Designing a minibinder for a Bacillota dUTPase

The binder covers a surface of this dUTPase made of two helical stretches and a loop rich in aromatic and basic residues. Every structure and binding effect here comes from calculation, not experiment.

Target sequence: MTINLNDLFAKQRELDAHIQANHHLTYASTREKRLLALLVELGEFANETRAFKFWSLKSPSPIEKILDEYADGMHFFLSLGIDIGSEKHIYQMEMPPLDLTNQVLQVYHLIDVMGQSLTVATFEAAFASFLNIPLLLGRGPDDVIGAYYQKLGVNYKRQQEKY

Starting binder, 70 residues: SFSKWSFIILIIILILIKRYLEEAYEDGFTEEEMEKEVDKFISKNTAFTEESKEFLKKHAKELIRAIANR

Predicted starting complex, target first:
Amino acid sequence: MTINLNDLFAKQRELDAHIQANHHLTYASTREKRLLALLVELGEFANETRAFKFWSLKSPSPIEKILDEYADGMHFFLSLGIDIGSEKHIYQMEMPPLDLTNQVLQVYHLIDVMGQSLTVATFEAAFASFLNIPLLLGRGPDDVIGAYYQKLGVNYKRQQEKY
Amino acid sequence: SFSKWSFIILIIILILIKRYLEEAYEDGFTEEEMEKEVDKFISKNTAFTEESKEFLKKHAKELIRAIANR
């Protein structure tokens, strides 16, 4: 399944530029904080899915809440990709051979690799693994893109309202 | 020894595990049952090194004892 993130990267670049101008920040000055934020947001996502549950009776959160937390992680991934100059905006979403729990752990592992050596290659490996997670939830490219715009609260709804 | 990012990740994972251990204890699970299940959960993972898994297992046991003796 192909996901085209051109518009999301463009939108994230605009958002980052606005924040950076208003607060006198740079990608370099915020890089470690954005990496830490990514790790925290992945944890919040895992919490909403109950991915680390091994004997709790509680059900996962509604899919809308789960996708809302996923979109927080997406924001930080996109920002890091722009920061390091990743030009890959079209990815193949592939069903991982792992269950949700182990896929989340695999993403943490790849973020660790990325944090030790932040390069285009380590970023794209971690991001590709993160992009595969929605398939384990029965969700595809449109769900991911929609959740990003839903988190922003603006542009995706306006495009749809034209009809 | 762990890198900065590896250590932060392991601490986040322990916090997530702690939430589920607290739920299990409140649901009436014994310390032995909690230890067995968390050990099995960590051991099944293939992405982390054996050193990282031993760190998680050691501190999960400490969390179980702390939860049960509070």

The binder's first helix runs from target E32 and L39 to the loop spanning R50 to S56. Its second helix also meets that loop, and the turn that follows lies by target N102 and L105. Each candidate swaps binder residues and is compared with the baseline, the best design so far.

1. Does N45F improve binding? Binder N45 hydrogen-bonds to target N102 and rests on L105. Prediction: yes, and it becomes the baseline. F45 lies against target F52 and L105, while binder T46 now hydrogen-bonds to N102. The ring probably suits this greasy patch better than an amide does.

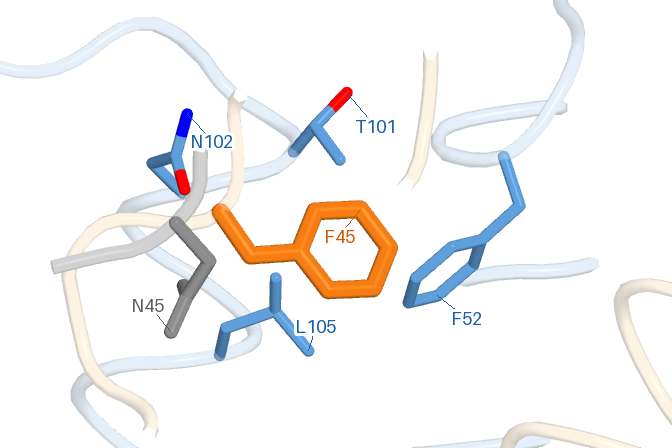
N45F beside target F52, N102 and L105, with the old side chain gray, the new one orange and target residues blue. Here and below, any dashes link polar atoms that lie close in one sampled model; the text follows the consensus of the predictions, so the two can differ.

2. Gain, loss or no change from F45V? Binder F45 touches target F52 and L105. Prediction: a loss, so F45 stays. Valine keeps L105 but no longer reaches F52, suggesting that a nonpolar side chain here also needs size.

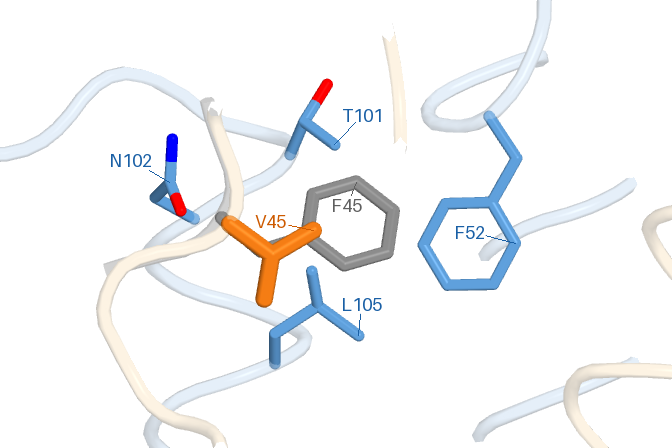
F45V beside target F52 and L105.

3. Is E37M+F41W likely to make the binder stickier? Binder E37 lies against target F54 and W55, and F41 against F52, F54 and T101. Prediction: no, likely unchanged, and the baseline stands. M37 keeps the same partners, while W41 holds the phenylalanines but loses T101. The added nonpolar bulk apparently finds nothing more to cover.

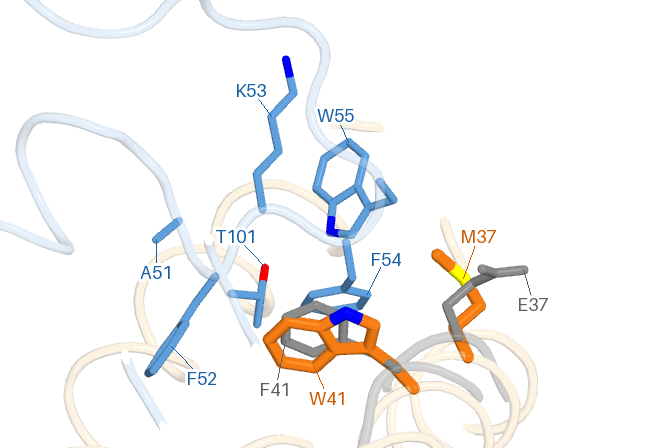
E37M+F41W beside target F52, F54, W55 and T101.

4. What's the binding outcome of F29L+A47V? Binder F29 touches target W55, and A47 touches L105. Prediction: an improvement, and both swaps carry forward. L29 stays on W55, and V47 adds target Q106. Binder I17 also meets F54, and D27 hydrogen-bonds to W55. A closer fit at either site could explain the gain.

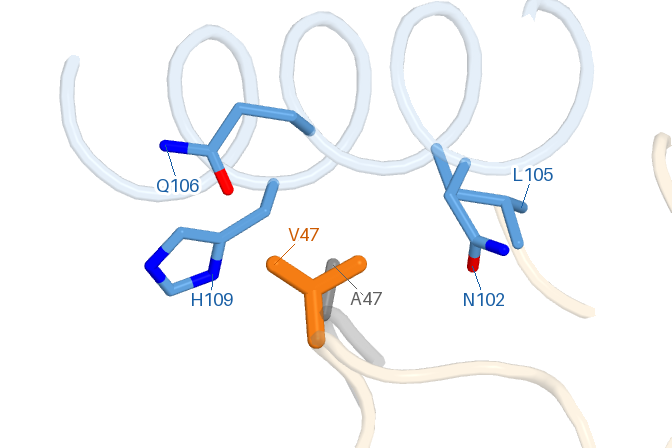
A47V beside target L105, Q106 and H109.

5. Does R19E improve binding? Binder R19 hydrogen-bonds to target N47 and sits near the similarly positive R50. Prediction: no, it's roughly neutral, so R19 stays. E19 keeps the bond to N47 and removes the like-charge pairing, which suggests that the repulsion costs little.

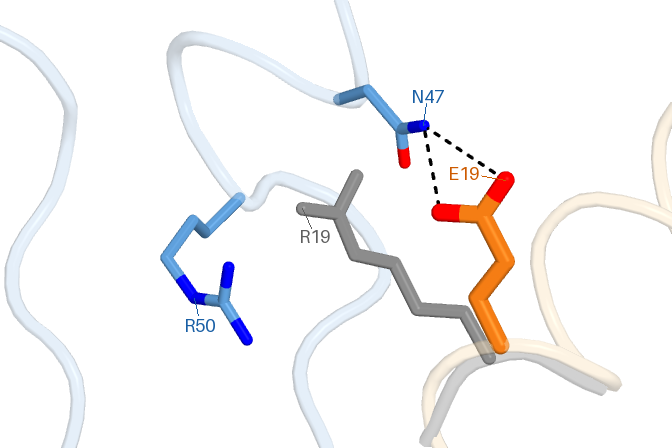
R19E beside target N47 and R50.

6. Gain, loss or no change from L21W+D27L? Binder L21 touches target F54, while D27 rests on W55 and hydrogen-bonds to it. Prediction: a loss, and neither swap is kept. W21 finds no lasting partner, and L27 still touches W55 but cannot hydrogen-bond through its side chain. Either missing interaction could be responsible.

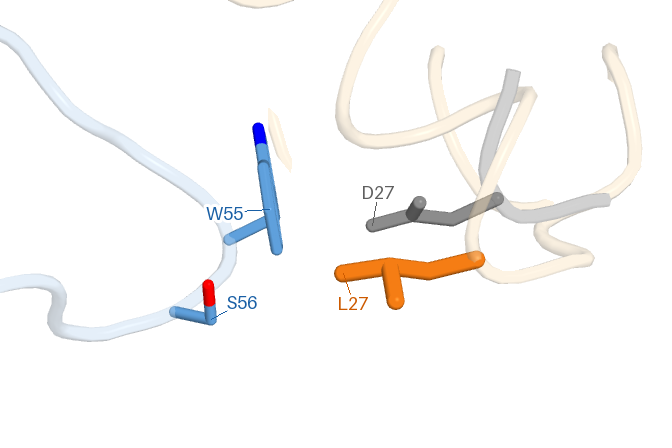
D27L beside target W55 and S56.

7. Is W5K+E23T likely to make the binder stickier? Binder W5 nestles among target E32, L35, L36, L39, D112 and G115, hydrogen-bonding to the G115 backbone. Binder E23 forms a salt bridge with target R50 and a hydrogen bond with S56. Prediction: no, likely far less sticky, so the baseline stands. The model cannot place this candidate reliably on the target. Losing a large ring at one end of the helix and a charge pair at the other plausibly loosens it, though their shares are unknown.

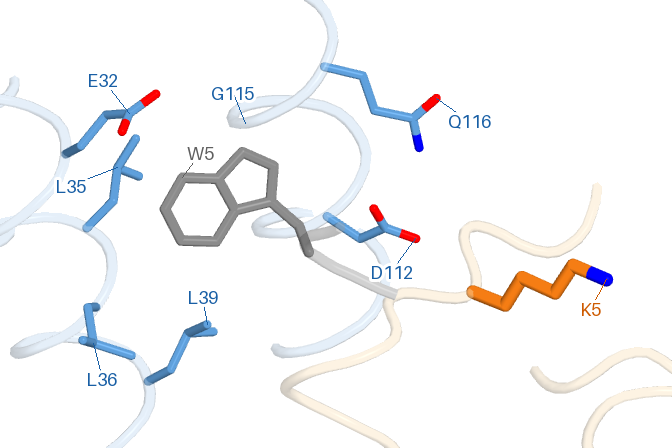
W5K, laid onto the baseline's pose, beside target E32, L35, L36, L39 and G115.

8. What's the binding outcome of E37K? Binder E37 leans on target F54. Prediction: no meaningful shift, so E37 stays. K37 touches F54 and W55. Since reversing the charge matters so little, the contact probably comes from the side chain's carbon stem.

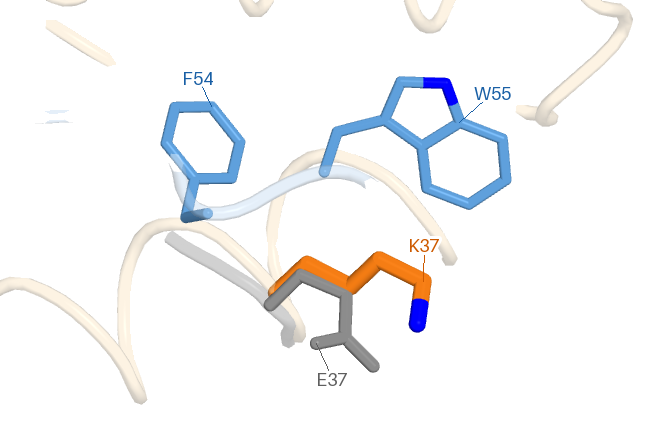
E37K beside target F54 and W55.

9. Does Y20E+F41H improve binding? Binder Y20 lies across target R50, F52, K53 and F54, and F41 touches F52, F54 and T101. Prediction: no, it's roughly neutral, and neither swap is kept. E20 forms a salt bridge with R50. H41 hydrogen-bonds to the F52 backbone, but of its former packing partners retains only F54. New polar bonds may be offsetting lost nonpolar contact.

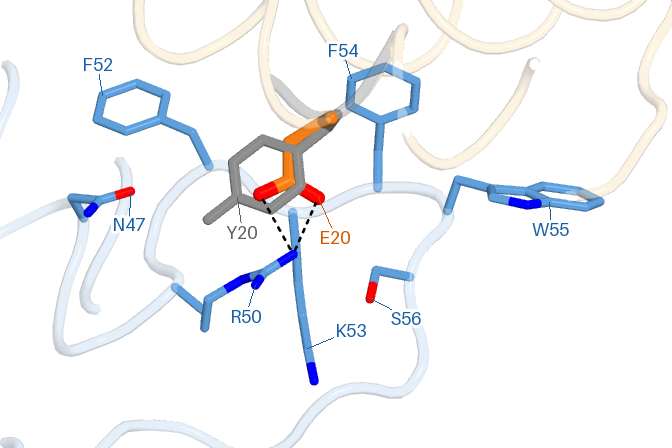
Y20E beside target R50, F52, K53 and F54.

10. Gain, loss or no change from E37D+F45M? Binder E37 touches target F54, and F45 sits against F52 and L105. Prediction: a loss, leaving the baseline in place. D37 still meets F54, but M45 keeps only L105. The missing F52 contact echoes F45V and is the likelier cause, although D37 may contribute.

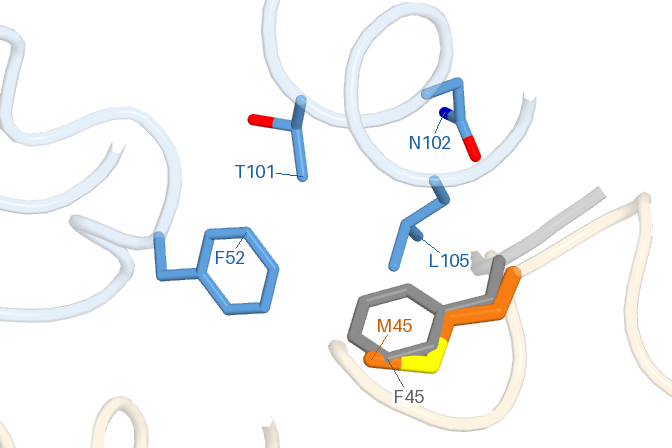
F45M beside target F52 and L105.

11. Is Y20M likely to make the binder stickier? Binder Y20 covers target R50, F52, K53 and F54. Prediction: no, likely unchanged, so Y20 stays. Methionine gives up R50 but holds the others, suggesting that this position does not need a ring.

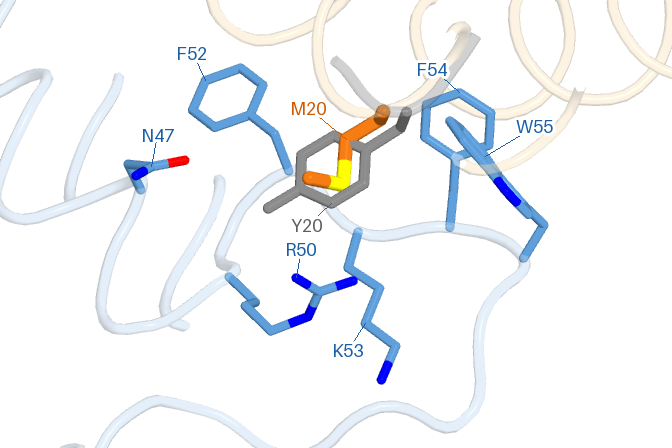
Y20M beside target R50, F52, K53 and F54.

12. What's the binding outcome of F41K+F45N? Binder F41 and F45 both touch target F52, with F41 also on F54 and T101, and F45 on L105. Prediction: a large reduction, and both phenylalanines stay. K41 retains only F54, and N45 hydrogen-bonds to target N102. Neither touches F52, so these polar replacements probably break up an aromatic cluster.

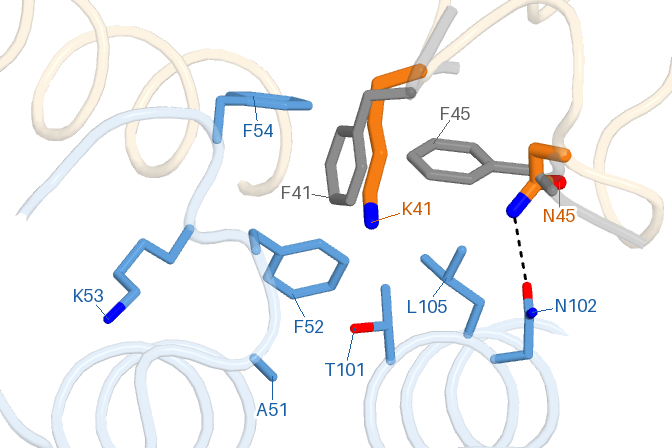
F41K+F45N beside target F52, F54, N102 and L105.

13. Does S6M+Y20E improve binding? Binder S6 makes a backbone hydrogen bond to target D112, and Y20 lies over R50, F52, K53 and F54. Prediction: yes, and the pair enters the baseline. M6 rests against D112. E20 pairs with R50 and hydrogen-bonds to the backbone of target W55 and S56. An acid seems well matched to this basic loop, but Y20E brought no gain alongside F41H, and neither swap is tested alone.

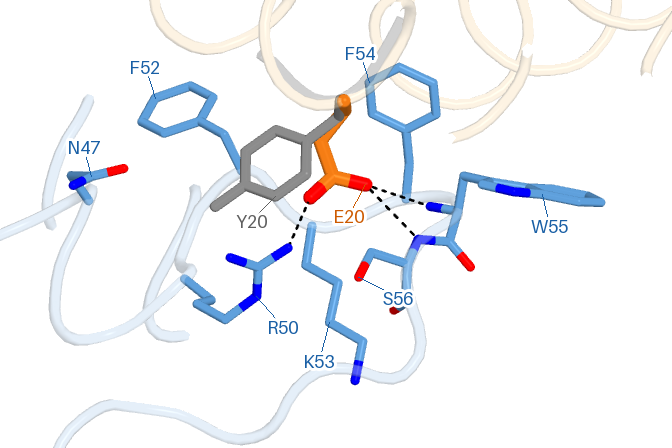
Y20E beside target R50, K53, F54, W55 and S56.

14. Gain, loss or no change from S3Y+E37Q? Binder S3 hydrogen-bonds to target D112 and touches Q116, while E37 touches F54. Prediction: a large loss, so the baseline stands. Y3 keeps Q116 but drops the bond to D112, and Q37 touches F54 and W55. Position 37 tolerated lysine, which casts suspicion on S3Y, but the contacts hardly explain so steep a fall.

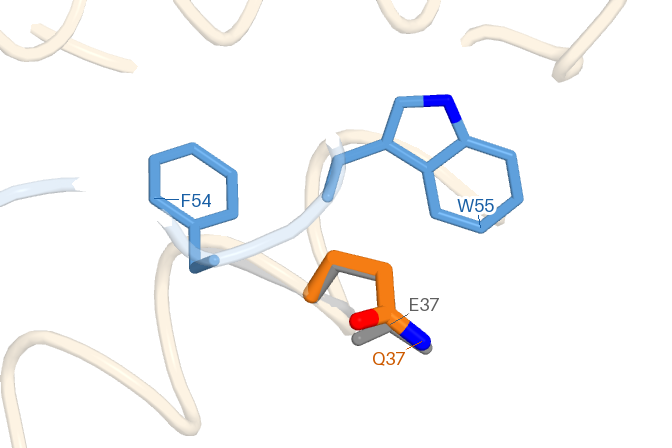
E37Q beside target F54 and W55.

15. Is F45Y likely to make the binder stickier? Binder F45 sits against target F52 and L105. Prediction: no, likely less sticky, so F45 stays. Tyrosine keeps those neighbours, yet binder E20 and E23 lose their salt bridges to target R50. The added hydroxyl may fit the nonpolar patch poorly and shift the binder against the loop.

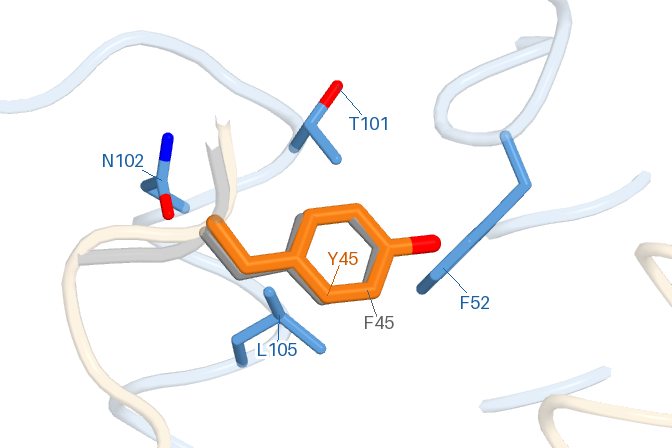
F45Y beside target F52 and L105.

16. What's the binding outcome of K44S? Binder K44 only grazes target N102. Prediction: no meaningful shift, and K44 stays. Serine is just as marginal a contact, so this side chain probably contributes little.

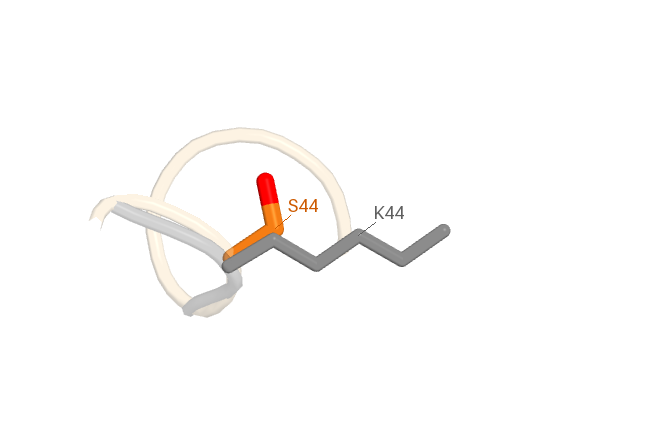
K44S, with no target residue near enough to draw.

17. Does Y25F+K36R improve binding? Neither binder residue has a lasting contact with the target. Prediction: no, it's roughly neutral, and the baseline stands. F25 and R36 also stay off the interface, where conservative swaps would be expected to matter little.

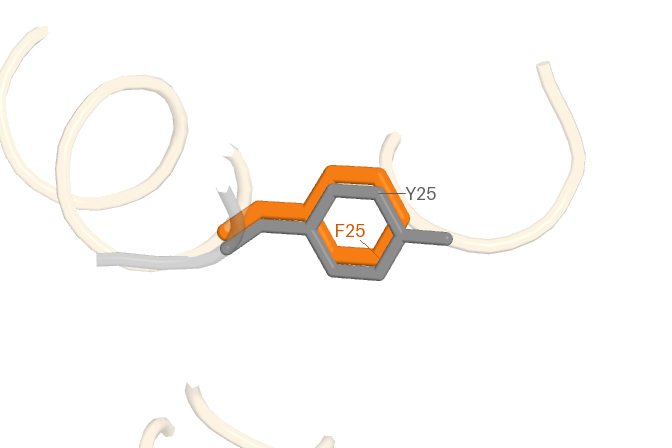
Y25F, with no target residue near enough to draw.

18. Gain, loss or no change from L16A+E20L? Binder L16 touches target N47 and F52. Binder E20 pairs with target R50, leans on K53 and F54, and hydrogen-bonds to the loop backbone. Prediction: a loss, so neither swap is kept. A16 scarcely reaches its former partners, and L20 touches F52, K53 and F54 without any polar bonds. Both the lost bulk and the lost acid may count.

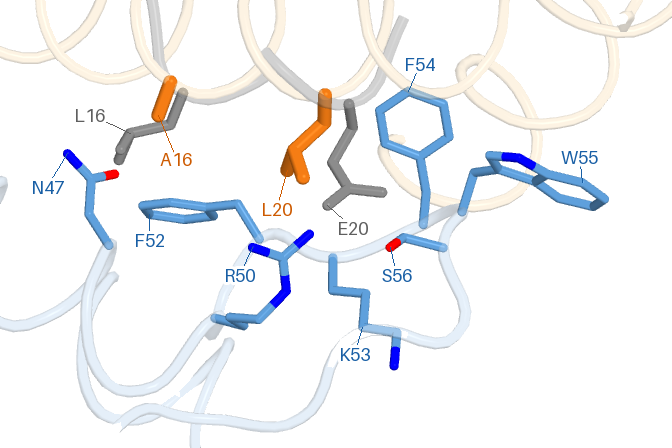
L16A+E20L beside target N47, R50, F52, K53 and F54.

The best design overall is candidate 13, which carries S6M+Y20E+F29L+N45F+A47V. It is predicted to bind far better than the starting binder, and its interface is modelled with confidence.

Final binder: SFSKWMFIILIIILILIKRELEEAYEDGLTEEEMEKEVDKFISKFTVFTEESKEFLKKHAKELIRAIANR

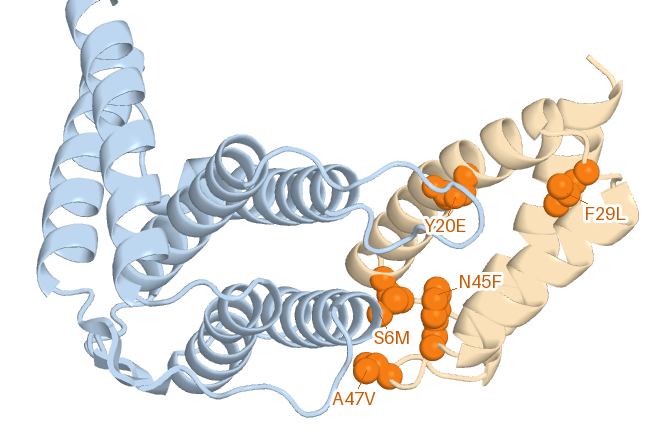
The final complex, with the target pale blue, the binder pale orange and the side chains that differ from the start as orange spheres.

What does this target want from a binder? The predictions favor nonpolar cover over target F52, F54 and L105, supplied by binder I13, L16, I17, L21, F41 and F45. The clearest preference is phenylalanine at 45, which outdoes asparagine, valine and tyrosine in single swaps. Position 41 appears to accept other rings. Nearby, the favored design sets V47 against target L105, Q106 and H109, and L29 against W55.

At the start of the first helix, the predictions favor keeping binder W5 among target L35, L36 and L39, with a small hydrogen-bonding S3 beside D112. Along the target's basic loop, they favor acids: binder E20 and E23 facing R50, and D27 bonding to W55. These preferences rest on paired swaps and are less certain.

The predictions argue against shrinking position 45 or making it polar, making 41 and 45 polar together, replacing W5 and E23 together, and trading the acids at 20 or 27 for leucine while also altering the nearby leucines at 16 or 21. Binder positions 19, 25, 36 and 44, and lysine at 37, show tolerance but no expected gain.